The target is Group-specific protein from Bacillaceae: MKPQTKERAEIIYSMLGQIIQKESASENELNRLTEICQLLKEDVEVGEKTSGVLDDLCEFGEKALQLNSDKQREEFIQQENRKLEEYYEHFKILLEGK

The starting nanobody, numbered sequentially rather than by an antibody scheme, is: QVQLQESGGGLVQAGGSLRLSCAASGRIFGILNFGWFRQAPGKEREFVATVRWFSGDTVYADFVKGRFTLSRDNAKNMVYLQMNSLKPEDTAVYYCGASDLVVSYLGVEQVKYWGQGTQVTVSS

Co-folded model of the target and the binder:
């Protein structure tokens, strides 16, 4: 992976870890996650499998940002916890180079 | 929560060697950097060495001057510090630290999780 692609993947990995641990995310955190997700989706170095994970992750972020309260976002994040862990594990494996 | 446990400290004569270990257990949520730090009596905790977890890239404090080597074993979630040519001024409690920041090296103020420390005493 080129340095910029790797850095973006590391940011997603770290942010997913924090969201999973807290079971919450602020609007600012979700905006940043979604922005980095969209940038990485357009990167020609990401493979088809990673592109599919990014589609799902961007959709998660967009849905969370459409909610009108922090309580609703927190509940949505808690409901999506299993999917978030799957995305997290994908990026961990990607960064490990396997 | 990440749990960090240091081991391998002890008493050694000047010129000797010690190998410190740091075991990371629990769920490592988004950790990107590990480091070694030390605190001598009456002094502030200071950076010794750091490693970027996925790349293996390392940075050392200037006072190390090639005497210490940081290594890692990703499969075992272990970080090591091989300390050679020890001097009395290396006497300190040594701490393992971890962070989820994308940085070239890990400073004391950037550490998110600390171990409890292991005492290293170098006699003259």
């Amino acid at each position: 992976m080129k340095p910029q692609t790797k850095e973006r993947a590391e940011i997603i990995y770290s942010m997913l870890g924090q969201i999973i641990q807290k079971e919450s995310a602020s609007e600012n955190e979700l905006n940043r996650l979604t922005e980095i997700c969209q940038l990485l989706k357009e990167d020609v170095e990401v493979g088809e499998k990673t592109s599919g994970v990014l589609d799902d992750l961007c959709e998660f972020g967009e849905k969370a940002l459409q909610l009108n309260s922090d309580k609703q976002r927190e509940e949505f994040i808690q409901q999506e916890n299993r999917k978030l862990e799957e995305y997290y594990e994908h990026f961990k494996i990607l960064l490990e180079g396997k | 929560q990440v749990q960090l446990q240091e081991s391998g400290g002890g008493l050694v004569q000047a010129g000797g060697s010690l190998r410190l270990s740091c075991a990371a257990s629990g769920r490592i949520f988004g950790i990107l950097n590990f480091g070694w730090f030390r605190q001598a009596p009456g002094k502030e905790r200071e950076f010794v060495a750091t490693v970027r977890w996925f790349s293996g890239d390392t940075v050392y404090a200037d006072f190390v001057k090639g005497r210490f080597t940081l290594s890692r074993d990703n499969a075992k979630n272990m970080v090591y510090l091989q300390m050679n040519s020890l001097k009395p001024e290396d006497t300190a409690v040594y701490y393992c630290g971890a962070s989820d920041l994308v940085v070239s090296y890990l400073g004391v103020e950037q550490v998110k999780y600390w171990g409890q420390g292991t005492q290293v005493t170098v006699s003259s």

Nothing here was measured: all structures and effects on binding are a model's predictions.

The first variant is D100N/Y105R/V108L, all in CDR3. Binder Asp100 hydrogen-bonds to target Gln18 and, through a backbone bond, Ser14; Tyr105 and Val108 have no lasting contacts. Seemingly, this variant's predicted affinity is higher than the starting design's, making it the running best. Asn100 keeps only the Ser14 bond, while binder Gly30 and Leu32 also reach Ser14. A neutral amide may suit this uncharged patch, but no single replacement can be credited.

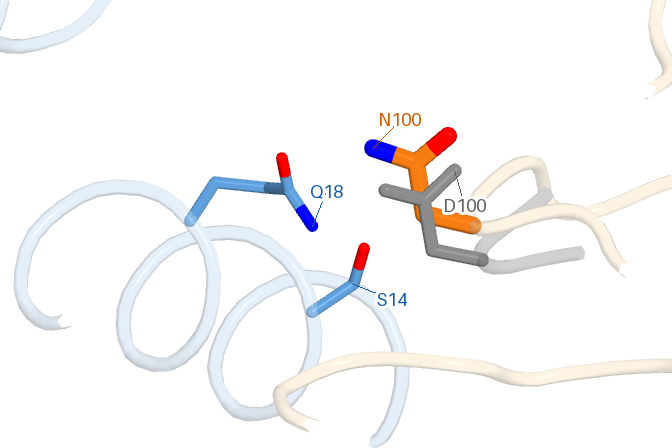
D100N beside target Ser14 and Gln18, with the old side chain gray, the new one orange and target residues blue. Throughout, dashed lines are the polar contacts of just the one model drawn; the description keeps to bonds found in a majority of the models.

I28S/G30T/L32Y alters CDR1. Ile28 grazes target Tyr13 and Tyr88, Gly30 makes backbone hydrogen bonds to target Ser14 and Tyr88, and Leu32 rests against target Glu10, Tyr13 and Ser14. What these replacements do, basically, is sharply reduce predicted binding. No reliable pose emerges; larger side chains at 30 and 32 may crowd the helix.

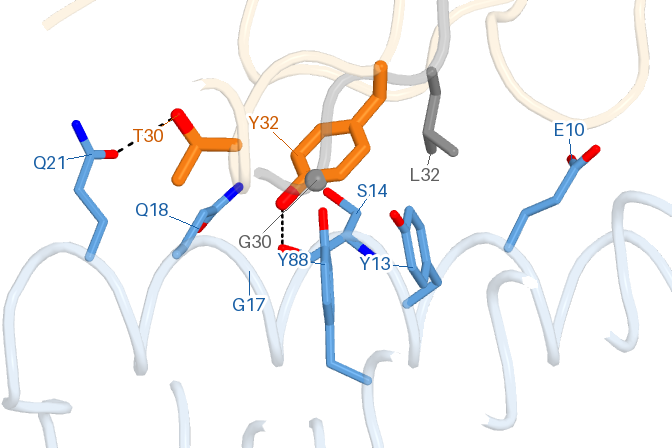
L32Y and G30T near target Glu10, Tyr13, Ser14 and Tyr88.

F29I/F54S/Y113P touches all three loops. Phe29 covers target Gly17, Ile20 and Gln21, Phe54 meets target Tyr13, Leu95 and Glu96, and Tyr113 hydrogen-bonds to target Gln21. The variant's modelled grip loosens greatly. Its placement becomes uncertain, plausibly because three aromatic contacts go at once.

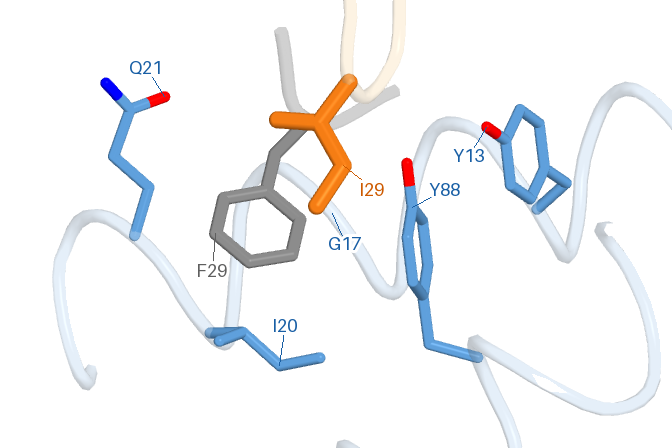
F29I near target Gly17, Ile20 and Gln21.

K112R replaces a CDR3 lysine that brushes target Gln18. By prediction, it probably makes no difference to binding, and Lys112 stays. Arginine does hydrogen-bond to Gln18, but such a bond may barely repay the cost of displacing water.

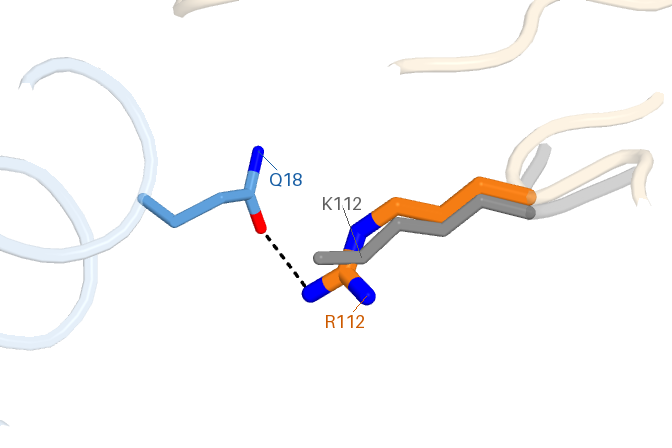
K112R beside target Gln18.

R27K/F54Y/Y113N changes CDR1's Arg27, which forms a salt bridge with target Glu85, along with Phe54 by target Leu95 and Tyr113 by target Gln21. This variant is predicted to be a much weaker binder than the running best. The model cannot place it reliably. Lysine keeps the charge and tyrosine the ring, yet their altered geometry, or the shorter Asn113, may not fit.

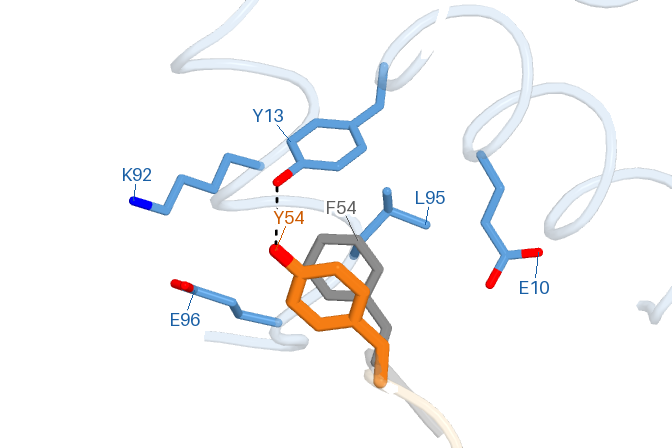
F54Y near target Tyr13, Leu95 and Glu96.

R52M replaces the CDR2 arginine that forms a salt bridge with target Glu10. Status of R52M: predicted affinity greatly diminished versus the running best. No dependable pose remains. Methionine is long but uncharged, so the charge pair likely anchors the complex.

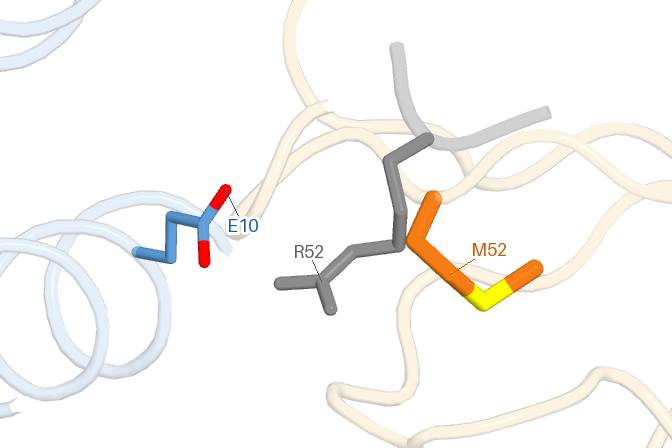
R52M, laid onto the earlier pose, beside target Glu10.

F54S alone replaces the CDR2 ring lying against target Tyr13, Leu95 and Glu96. Seemingly, this variant's computed affinity is far lower than the running best's. Its position is unresolved, probably because little serine cannot cover the nonpolar surface that phenylalanine buries.

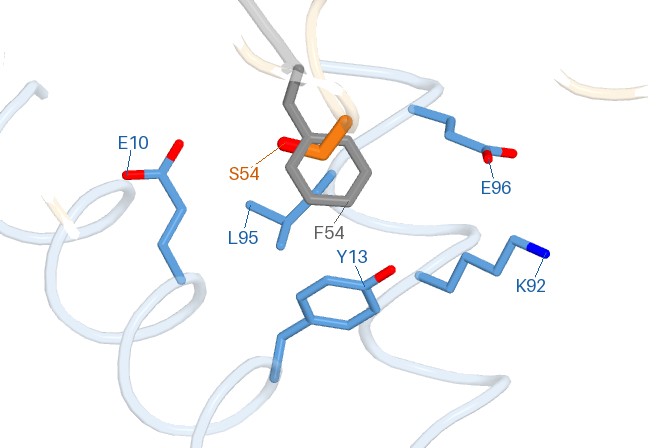
F54S near target Tyr13, Leu95 and Glu96.

S55G/N100D/R105Y restores two starting residues and trims CDR2's Ser55, which skims target Lys6. Asn100 has its backbone bond to target Ser14, and Arg105 has no steady partner. What the trio does, basically, is cut predicted binding severely. No convincing pose is found. Undoing the earlier replacements may contribute, as may a floppier CDR2.

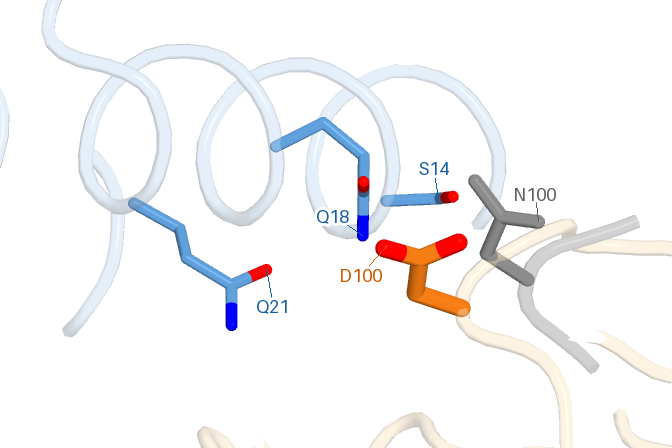
N100D, laid onto the earlier pose, near target Ser14, Gln18 and Gln21.

G30L/S55A/V102T replaces Gly30, bonded to target Ser14 and Tyr88; Ser55, near target Lys6; and CDR3's Val102, which leans on target Glu7. The predicted grip loosens drastically, leaving no trustworthy pose. Leucine may not fit where glycine brings the backbone close, though the other replacements could share the blame.

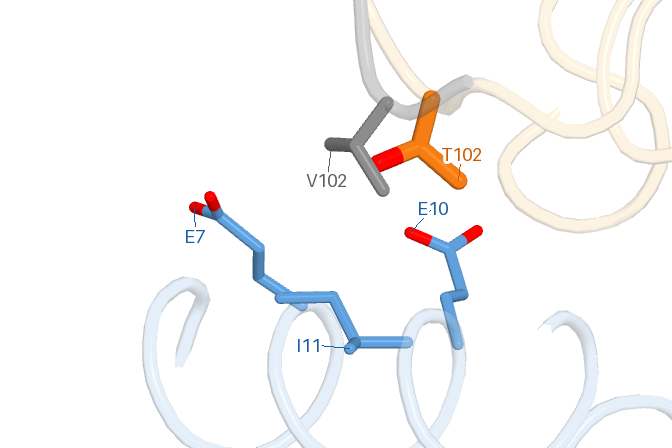
V102T, laid onto the earlier pose, near target Glu7, Glu10 and Ile11.

G30I/I31L/N100H changes Gly30 and Asn100, both bonded to target Ser14, and CDR1's Ile31, which grazes target Tyr13. According to the model, it probably impairs binding badly. The pose is again uncertain. Every side chain tried at 30 accompanies a large loss, suggesting tight space, although none is tested alone.

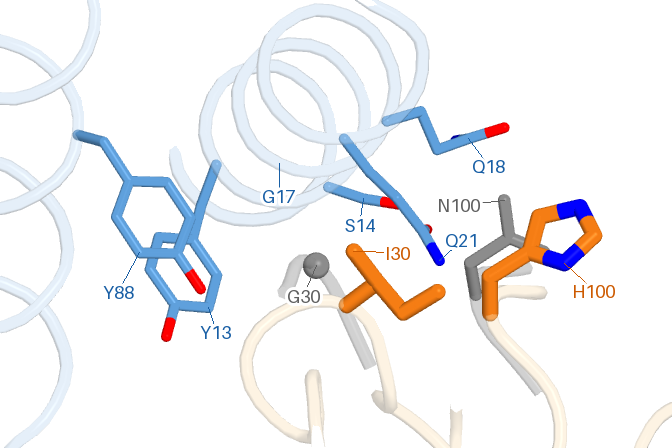
G30I and N100H near target Ser14, Gln18 and Tyr88.

L32I swaps in an isomer where the binder meets target Glu10, Tyr13 and Ser14. This variant is predicted to be a stronger binder and becomes the running best. Ile32 keeps those neighbors, binder Val102 gains contact with target Glu10 and Ile11, and binder Gly30 loses its Ser14 bond. Branching nearer the backbone may let CDR1 and CDR3 settle more snugly.

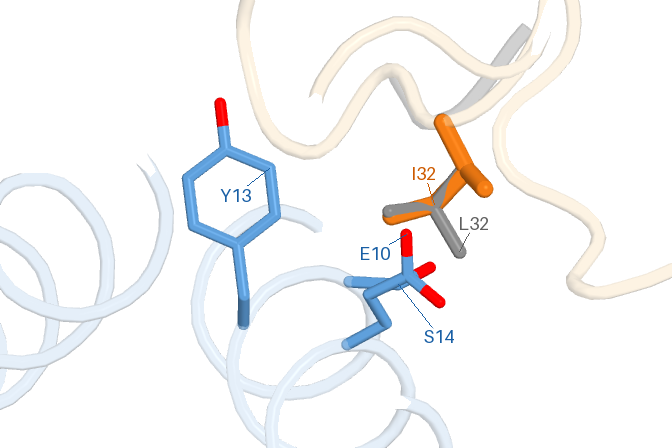
L32I against target Glu10, Tyr13 and Ser14.

I31V/I32T/R52L changes Ile31 beside target Tyr13, Ile32 against target Glu10, Tyr13 and Ser14, and Arg52, paired with Glu10. Status of this variant: computed affinity far below the running best. It has no reliable pose. Losing the salt bridge could suffice, as with R52M, and polar threonine may add to the cost.

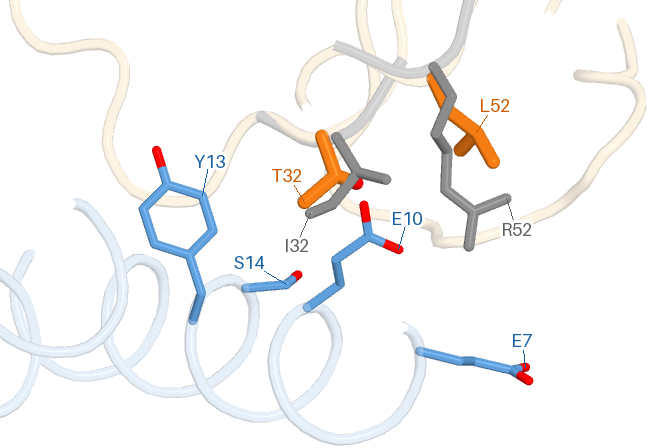
I32T and R52L near target Glu10, Tyr13 and Ser14.

K112Y replaces the lysine now brushing target Gln18 and Gln21. Seemingly, predicted affinity is about the same, so Lys112 remains. Tyrosine finds no steady partner. With lysine, arginine and tyrosine faring alike, this position appears peripheral.

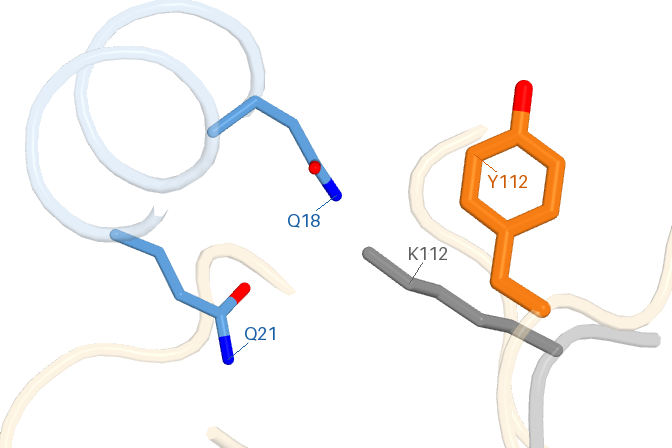
K112Y near target Gln18 and Gln21.

I32M replaces the branched side chain against target Glu10, Tyr13 and Ser14. What I32M does, basically, is reduce modelled binding heavily. The complex has no clear arrangement. Methionine is also hydrophobic, so its length and flexibility are the likelier problem.

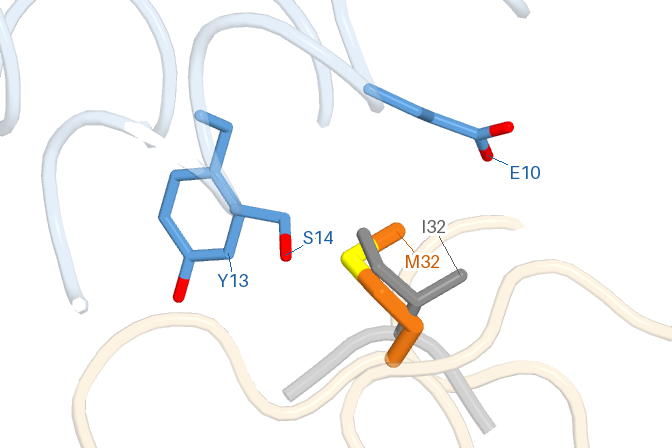
I32M near target Glu10, Tyr13 and Ser14.

I28L changes a CDR1 residue that now makes backbone hydrogen bonds to target Tyr13 and Tyr88. The predicted grip tightens, and this variant becomes the running best. Leu28 only grazes those tyrosines, while binder Phe29 trades packing against Tyr88 for a backbone bond to it. The loop may sit more comfortably, but the contacts do not clearly explain the gain.

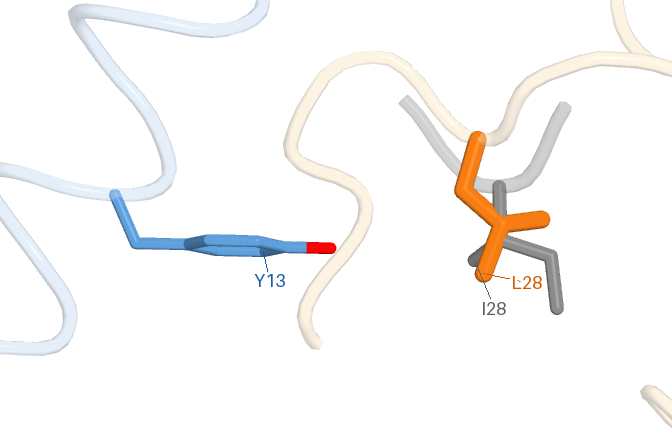
I28L beside target Tyr13.

F29N replaces the ring covering target Gly17, Ile20 and Gln21, at a position with a backbone bond to target Tyr88. In the model, F29N probably impairs binding. Asn29 touches Gln21 and makes a backbone bond to target Gln18, but loses the other partners. Binder Ile32 and Val102 regain target Ser14 and Glu7, respectively, apparently too little to compensate. Glycine leaves a hollow on a helix, which a ring likely fills better.

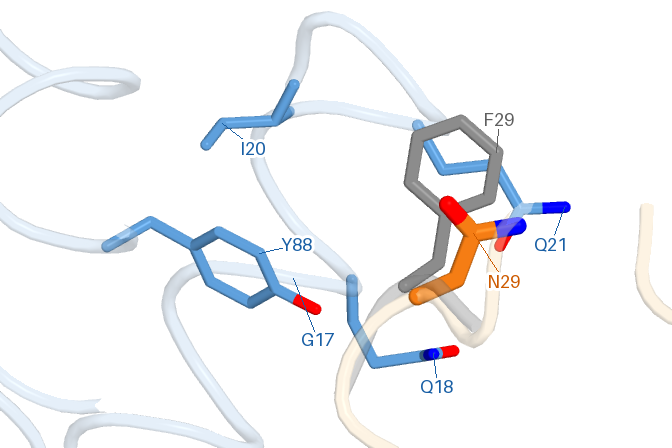
F29N near target Gly17, Gln18, Ile20, Gln21 and Tyr88.

L28F/I32V/F54S changes Leu28, grazing target Tyr13 and Tyr88; Ile32, against target Glu10 and Tyr13; and Phe54, against target Tyr13, Lys92, Leu95 and Glu96. This variant is predicted to be a far weaker binder than the running best. Phe28 reaches target Ile20, Glu85 and Tyr88, while binder Phe29 loses Ile20. Val32 keeps only Tyr13, and Ser54 hydrogen-bonds to Glu10 and touches Leu95. Given its earlier solo result, F54S could account for the loss.

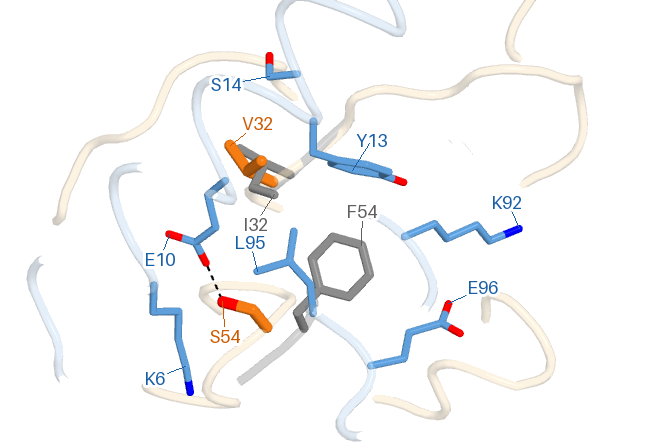
F54S and I32V near target Glu10, Tyr13, Lys92, Leu95 and Glu96.

I32L restores the starting residue where isoleucine meets target Glu10 and Tyr13. Status of I32L: predicted affinity greatly diminished versus the running best. No credible pose emerges, although earlier designs accommodated Leu32. The preference for isoleucine may be sharper alongside Leu28.

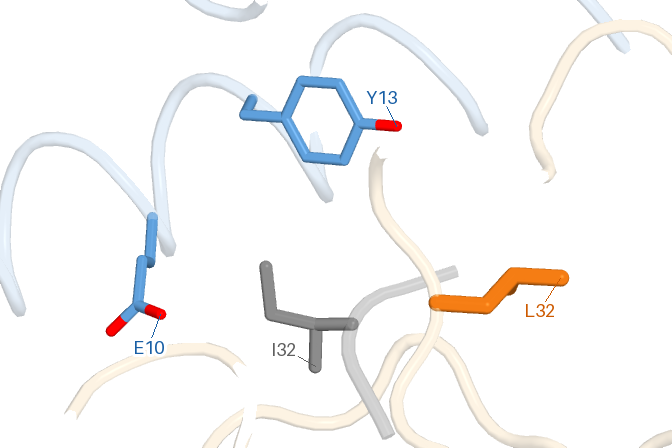
I32L, laid onto the earlier pose, near target Glu10 and Tyr13.

The best design overall carries I28L/L32I/D100N/Y105R/V108L and is predicted to bind far better than the start, with a confidently modelled interface: QVQLQESGGGLVQAGGSLRLSCAASGRLFGIINFGWFRQAPGKEREFVATVRWFSGDTVYADFVKGRFTLSRDNAKNMVYLQMNSLKPEDTAVYYCGASNLVVSRLGLEQVKYWGQGTQVTVSS

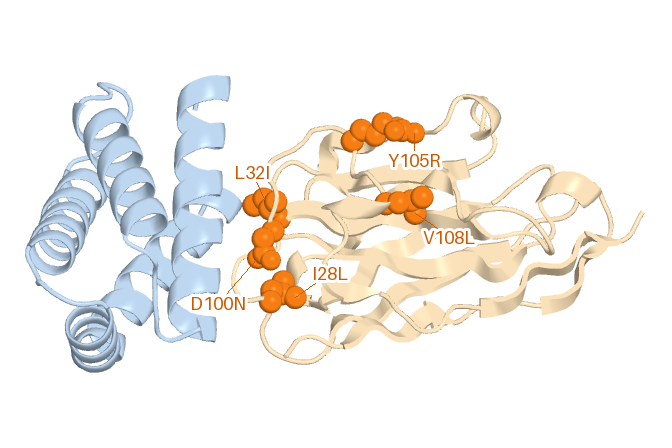
The final complex, with the target pale blue, the binder pale orange and side chains that differ from the start as orange spheres.

Against this helical site, the predictions favor aromatic rings and branched hydrophobic side chains flanked by salt bridges. The best-supported binder residues are Arg52 for target Glu10, Phe54 for target Tyr13, Lys92, Leu95 and Glu96, Phe29 for target Gly17, Ile20 and Gln21, and Ile32 for target Glu10 and Tyr13. Leucine is preferred to isoleucine at binder position 28.

The predictions also favor keeping binder residues changed only in combination: Arg27 for target Glu85, Gly30 for its backbone bond to target Tyr88, Asn100 for target Ser14 and Gln18, Val102 for target Glu10 and Ile11, and Tyr113 for target Gln21. Binder position 112 tolerates variety. The predictions argue against removing the charge at 52, putting small polar residues at 29 or 54, using methionine or leucine at 32 and, less certainly, adding bulk at 30.